# Side-chain edits at the interface of a minibinder and a VanW family protein

An arginine on a helix of the target, a VanW family protein, stood out in the modelled binding site, forming both hydrogen bonds to the binder's backbone and a salt bridge to a binder aspartate. The binder was a helical miniprotein of 63 residues. All structures and binding changes described here were computed, not measured.

Target sequence: MAVFAVKSGLLKLRRLGLDLVSGVQRWRAMPGRGEILAEVTTPLWSDDSVAERGLQLGKVQNLRIAAKALNGLVVPAGQVFSFWAQVGPPTRGRGFVEGRELRQGCLIPTVAGGLCQMSNSLHVAAKRAGCDIVERHGHTAVVPGSPFGPNDDATVFWNYVDLRFRPRETVRLRVILTEHDLQVMLERAQ

Starting binder sequence: MEKKFIKLFVNKDLTEKDHNRIVRKYKRITFKLERVEDTGGSQEAYDEVMEEFKELIEEFKNL

Here is the predicted structure of the unmutated complex.
Amino acid sequence: MAVFAVKSGLLKLRRLGLDLVSGVQRWRAMPGRGEILAEVTTPLWSDDSVAERGLQLGKVQNLRIAAKALNGLVVPAGQVFSFWAQVGPPTRGRGFVEGRELRQGCLIPTVAGGLCQMSNSLHVAAKRAGCDIVERHGHTAVVPGSPFGPNDDATVFWNYVDLRFRPRETVRLRVILTEHDLQVMLERAQ
Amino acid sequence: MEKKFIKLFVNKDLTEKDHNRIVRKYKRITFKLERVEDTGGSQEAYDEVMEEFKELIEEFKNL
């Protein structure tokens, strides 16, 4: 009997059990204003090429859908925010499209390209606001031109790679697209 | 024209189908503009491209 096959099966069962017990929670948006604990602002438009402008528009649509899922969200002190639990599956039926990927910095399926810009910003904002980082996956290499260093980025990939953090005080997320920027903030929500 | 389109685009929800159609038209129009500018095209050629841009913006507003 192969000891390795039995050990591999036990590891799979343990991971499945841990996933079931941990559960995924969704929080809801609530109106309000509070002290800004952290803000990360990054440009939406990084290339003026006419040929590439279409993929930038796709990224902006994908970010807008994700921003609507996250903007105003209140995460109670000690609870866990999950990027994918809030955003949900990035399907074409929800309006996700092919979007521009940052070079090696965004490992996102062709549809929903560009969401790592948001997850990177959320990770940095969470760190600056003093949150505990529960799950984070960095890129394997520094992305040239990226405002994010190797310890600051956080990639996401539906079903496999998530960003999760736990605030120490109740916070509200602000995720807003302006004409020029993606703005990500964590505010004190009392 | 392009600034006006971008301002509208950032704030509007689209289905995948509408997004792809609008973006395809946007790409065609901006490619035509680039060719007119690069080749020293006439004022008539420029005005035709700008009219297409206005039509795209009106179509977008009505989605």

That arginine, target R64, met the end of binder helix 1 and the loop after it. Binder helices 1 and 2 lay against target L57, while binder E2 and Y26 engaged target R53. Each candidate was made from, and compared with, the best design so far, called the working design. All edits were to the binder.

## Helix 2, the loop and helix 1

Incorporating N20→V was predicted to boost affinity. In helix 2, N20 had only grazed target V97, and the valine made no lasting target contact. Binder K27 also loosened its contact with target G54. The contacts did not explain the gain, but N20→V was carried forward.

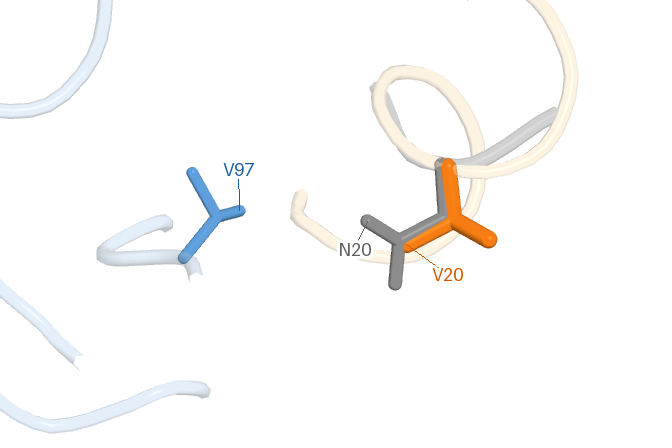
N20→V is shown near target V97, with the old side chain in gray, the new one in orange and the target in blue. Throughout, dashed lines are the polar contacts of just the one model drawn; only those that persist from model to model count as bonds in the text.

On this prediction, D13→E with K27→I would make binding much weaker. Loop residue D13 had formed salt bridges with target R64 and K68, and K27 in helix 2 had brushed target V50 and G54. The candidate could not be placed reliably on the target. Glutamate keeps the charge but reaches farther, and isoleucine adds bulk near the backbone, so either could have spoiled the fit. Neither was kept.

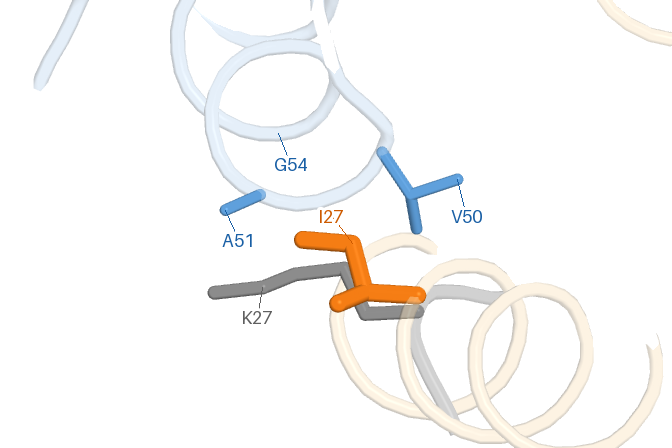
K27→I is overlaid on the earlier pose beside target V50, A51 and G54.

Set against the working design, the candidate with F5→K, V10→S and E34→R was predicted to bind far more weakly. In helix 1, F5 had rested on target L57 and V10 on target L177, with the V10 backbone hydrogen-bonded to target R64. E34 in helix 2 had scarcely reached target V50. No dependable complex emerged, and the edits were dropped. Lost hydrophobic packing was a plausible cause, as was added positive charge near an arginine-rich site.

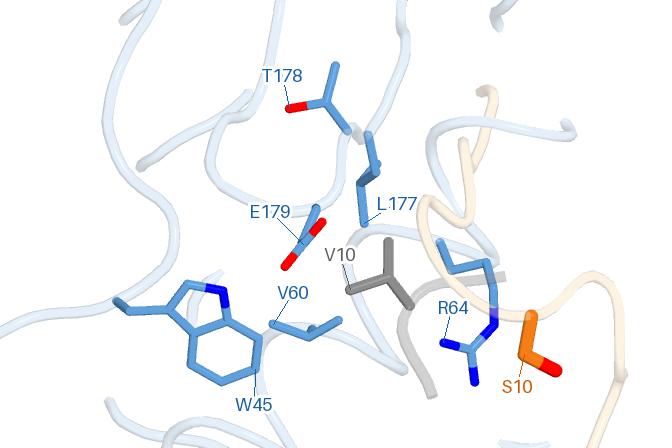
V10→S is overlaid on the earlier pose among target W45, V60, R64 and L177.

## The start of helix 1

The edit E2→L was made, and the computed outcome for binding was a steep decline. E2 had formed a salt bridge with target R53, whereas the leucine leaned on target V50. Binder Y26 also gave up its packing against R53 for contact with target G54 and a hydrogen bond to the V50 backbone. This single edit suggested that the new contacts could not replace the charge pair, which may also have held R53 in place for Y26. E2 was retained.

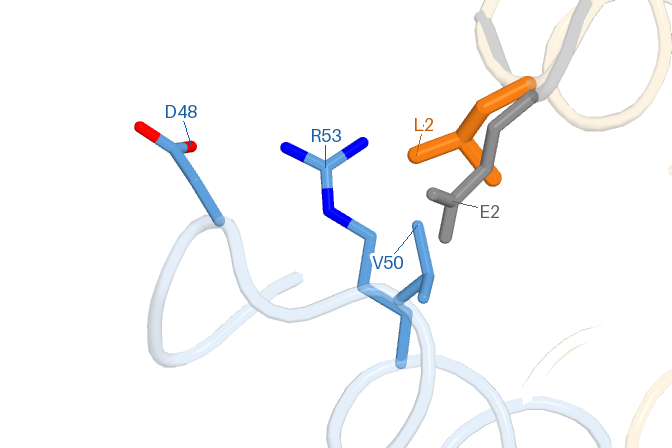
E2→L is shown with target D48, V50 and R53.

## The loop and its flanking helices

F5→I, F9→I and E16→Y were evaluated together, and the predicted effect on binding was strongly unfavorable. Both helix 1 phenylalanines had covered target L57, with F9 also reaching target V60. E16 in helix 2 had lain against target R92 and V97 and formed a salt bridge with R92. The candidate had no trustworthy binding geometry and was discarded. The shorter isoleucines may have failed to fill the space left by the rings, although no edit was isolated.

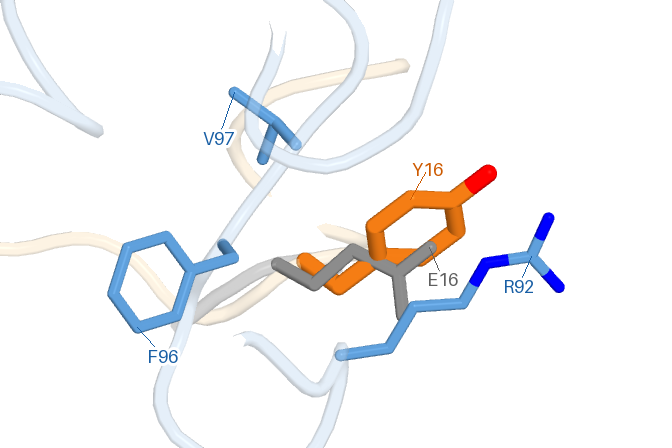
E16→Y is shown with target R92, F96 and V97.

The computed verdict on D13→H with H19→E was greatly reduced binding. The loop edit removed the charge that had paired with target R64 and K68. The helix 2 edit removed a ring that had fitted against target L57, Q61 and V97 and hydrogen-bonded to Q61. Either loss could have mattered, but the candidate's placement was too uncertain to tell. The working design stood.

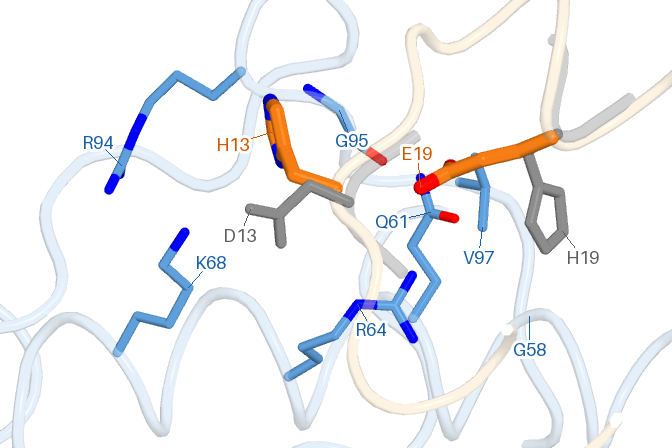
H19→E and D13→H are overlaid on the earlier pose near target Q61, R64, K68 and V97.

Incorporating T15→H was predicted to reduce affinity sharply. This loop threonine had made only marginal contact with target Q61, so its contacts did not account for the result, and the candidate yielded no reliable pose. Threonine just ahead of a helix often caps it, and histidine may have supported the start of helix 2 less well. T15 stayed.

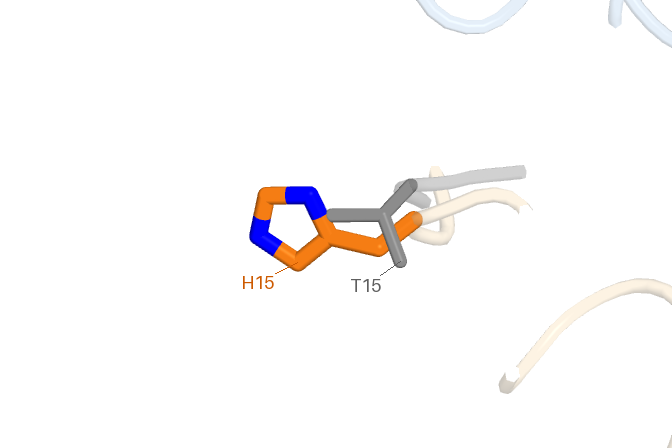
T15→H is shown with no target residue close enough to be drawn.

As modelled, K12→L with K27→V made binding much weaker. Loop residue K12 had hydrogen-bonded to target R64 through its backbone, and K27 had skimmed target V50 and G54. Leucine could in principle keep a backbone bond, but the new contacts could not be established. This was another setback involving a β-branched residue at position 27, again with a second edit present. Both edits were set aside.

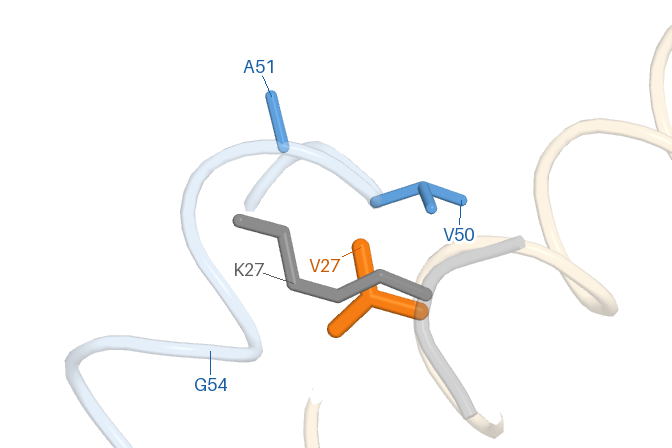
K27→V is overlaid on the earlier pose beside target V50, A51 and G54.

Compared with the working design, the candidate carrying F9→M and D13→H was expected to bind far less tightly. The methionine kept the contact with target L57 and the backbone bond to target R64 but no longer reached target V60. The histidine lost the salt bridges to target R64 and K68 and only grazed R64. Hydrogen bonds from binder V10 to R64 and from binder H19 to target Q61 also disappeared. A new salt bridge between binder K7 and target E179 apparently could not offset this loosening around the loop, and the candidate was rejected.

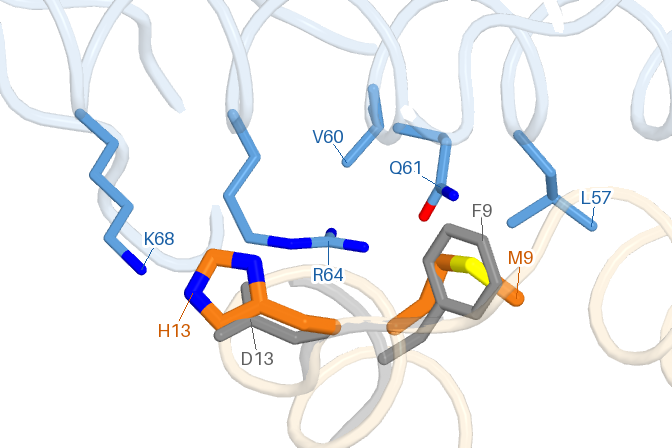
F9→M and D13→H are shown with target L57, V60, Q61, R64 and K68.

## The edges of the site

K7→Y and T30→W were introduced together, and the modelled outcome for binding was a large decline. K7 in helix 1 had lain along target E179, and T30 in helix 2 against target V50. The candidate found no well-defined position on the target. One or both aromatic rings may have been too bulky, and lysine may have better suited the acidic E179. Neither edit was adopted.

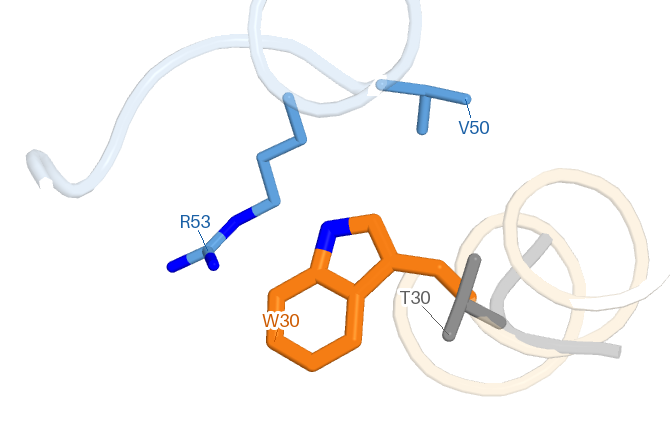
T30→W is shown with target V50 and R53.

I6→L and E16→A were assessed as a pair, and the predicted effect on binding was favorable. In helix 1, the leucine kept the contact with target W45 and also reached target R53, while binder V10 gained packing against target L44 and W45. The alanine gave up the salt bridge to target R92 and the contact with target V97, settling against R92 and target G95. Better packing around W45 or a closer approach by the small alanine could have explained the gain. Both edits entered the working design.

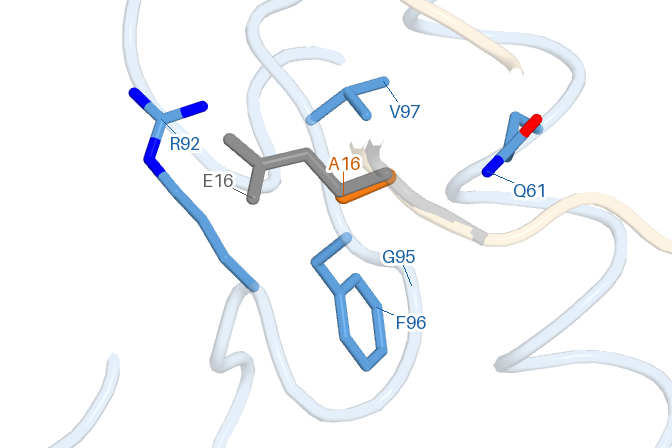
E16→A is shown with target R92, G95 and V97.

The verdict on N11→Q with the reversion V20→N was essentially unchanged predicted binding. At the end of helix 1, N11 had lightly touched target R64 and L177, and the longer glutamine hydrogen-bonded to the L177 backbone. The restored N20 brushed target V97, while binder H19 lost its hydrogen bond to target Q61. Gains and losses may have cancelled, and the working design was left as it was.

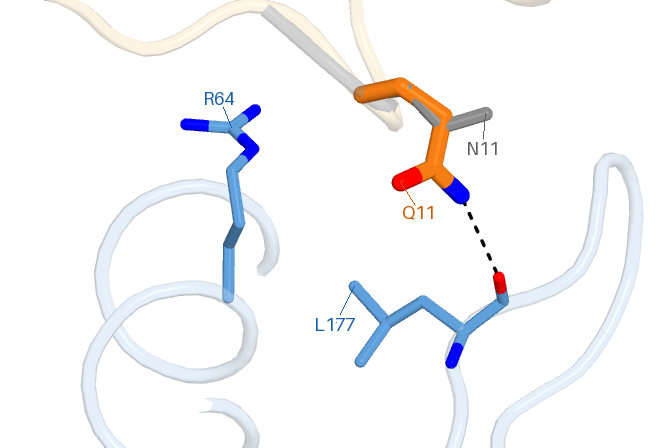
N11→Q is shown with target R64 and L177.

## The middle of helix 2 and the other helices

Incorporating K27→I alone was predicted to reduce affinity greatly. K27 had rested on target G54 in the working design, and with isoleucine no credible complex was obtained. Glycine leaves the target's helix backbone exposed, and a rigid β-branched side chain may fit that surface, or the binder's own helix, less well than lysine does. This reading agreed with the earlier candidates carrying isoleucine or valine here. The edit was not kept.

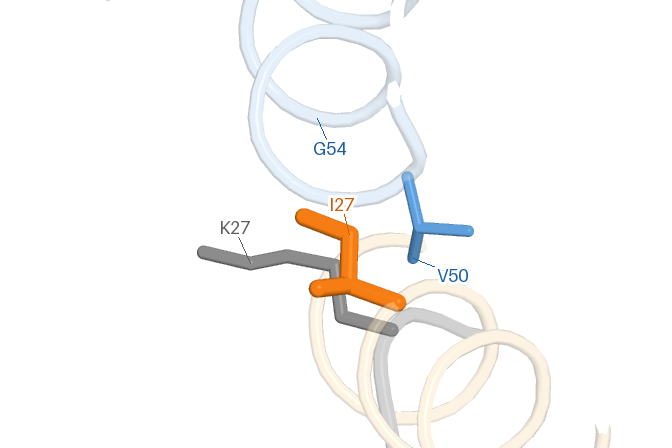
K27→I is overlaid on the earlier pose beside target V50 and G54.

On this prediction, N11→Q with K61→E would leave binding about the same. The glutamine again bonded to the backbone of target L177, and binder D13 regained a salt bridge with target R64. Binder position 61, in helix 3, had no persistent target contact with either charge. Neither candidate containing Q11 had thus shown a net benefit from its hydrogen bond, and these edits were not carried forward.

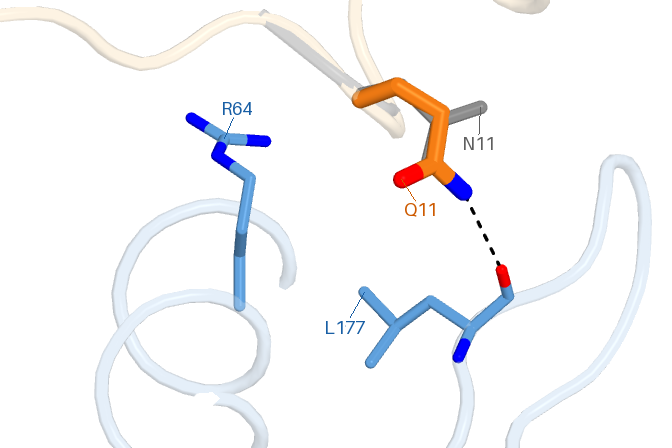
N11→Q is shown beside target R64 and L177.

Against the working design, the candidate with V20→N, K27→L and T30→A was predicted to bind more tightly. The leucine kept the contact with target G54 and added target R53. The alanine still met target V50, and N20 only grazed target V97. Binder F31 gained packing against target V50 and A51, and binder Y26 a hydrogen bond to R53, although binder H19 lost its bond to target Q61. Leucine and alanine both favor helices and lack a β-branch, so they may have let helix 2 sit closer to the target. Their separate contributions were unknown, and all three edits were adopted.

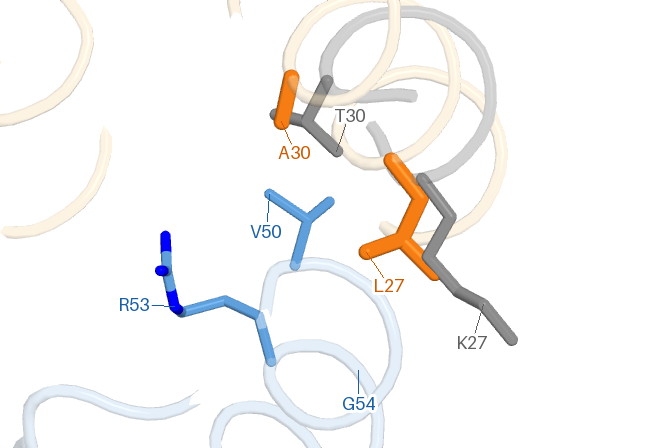
K27→L and T30→A are shown with target V50, R53 and G54.

The edits K4→L, L6→R and N62→S were made, and the computed outcome for binding was a decline. Binder positions 4 in helix 1 and 62 in helix 3 made no sustained target contact before or after. The arginine still lay against target W45 but brought its positive charge close to target R53. Binder V10 lost its contact with target L44, and binder N11 and Y26 lost hydrogen bonds to target L177 and R53, respectively. Charge repulsion was the likeliest cause, though L6→R was not tested alone. The edits were dropped.

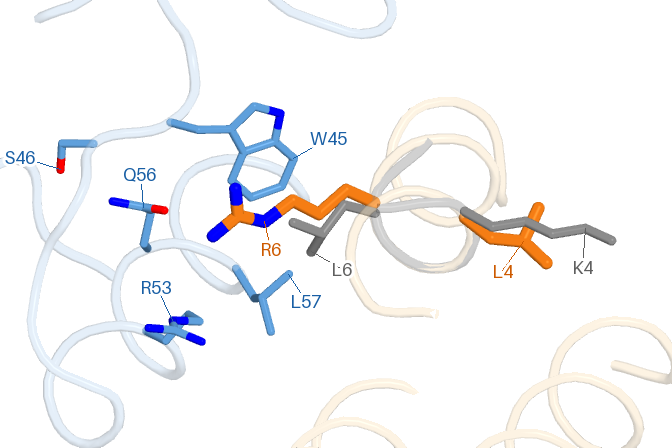
L6→R and K4→L are shown with target W45, R53 and L57.

## The interface as a whole

The best design overall was the candidate that introduced V20→N, K27→L and T30→A. Because position 20 had reverted, it differed from the start by I6→L, E16→A, K27→L and T30→A. It was predicted to bind far better than the starting design, and its interface was modelled with confidence.

Final binder sequence: MEKKFLKLFVNKDLTAKDHNRIVRKYLRIAFKLERVEDTGGSQEAYDEVMEEFKELIEEFKNL

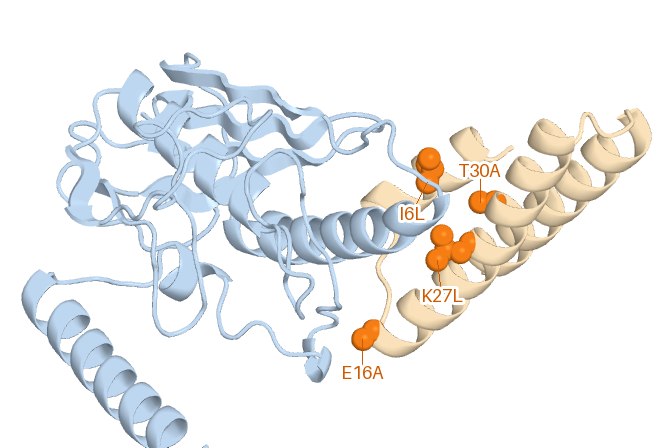
The final complex is shown with the target in pale blue, the binder in pale orange and the side chains that differ from the start as orange spheres.

The predictions favored a hydrophobic center bordered by polar contacts. Binder F9, H19, V23 and Y26 surrounded target L57, and aliphatic residues at binder positions 6 and 10 covered target W45. An acidic residue at position 2 paired with target R53. Around the loop, the binder's backbone bonded to target R64 and Q61, and D13 paired with target K68. Along helix 2, the predictions favored alanine at positions 16 and 30 and leucine at 27, each found only in combination with other edits. Positions 11 and 20 showed no consistent preference.

The clearest things to avoid, each predicted from a single edit, were leucine in place of E2, histidine in place of T15 and isoleucine at position 27. Combined edits also argued, less directly, against valine at 27, replacing F9, D13 or H19, making positions 5 and 10 polar, placing large aromatic residues at 7 and 30, and bringing positive charge close to target R53.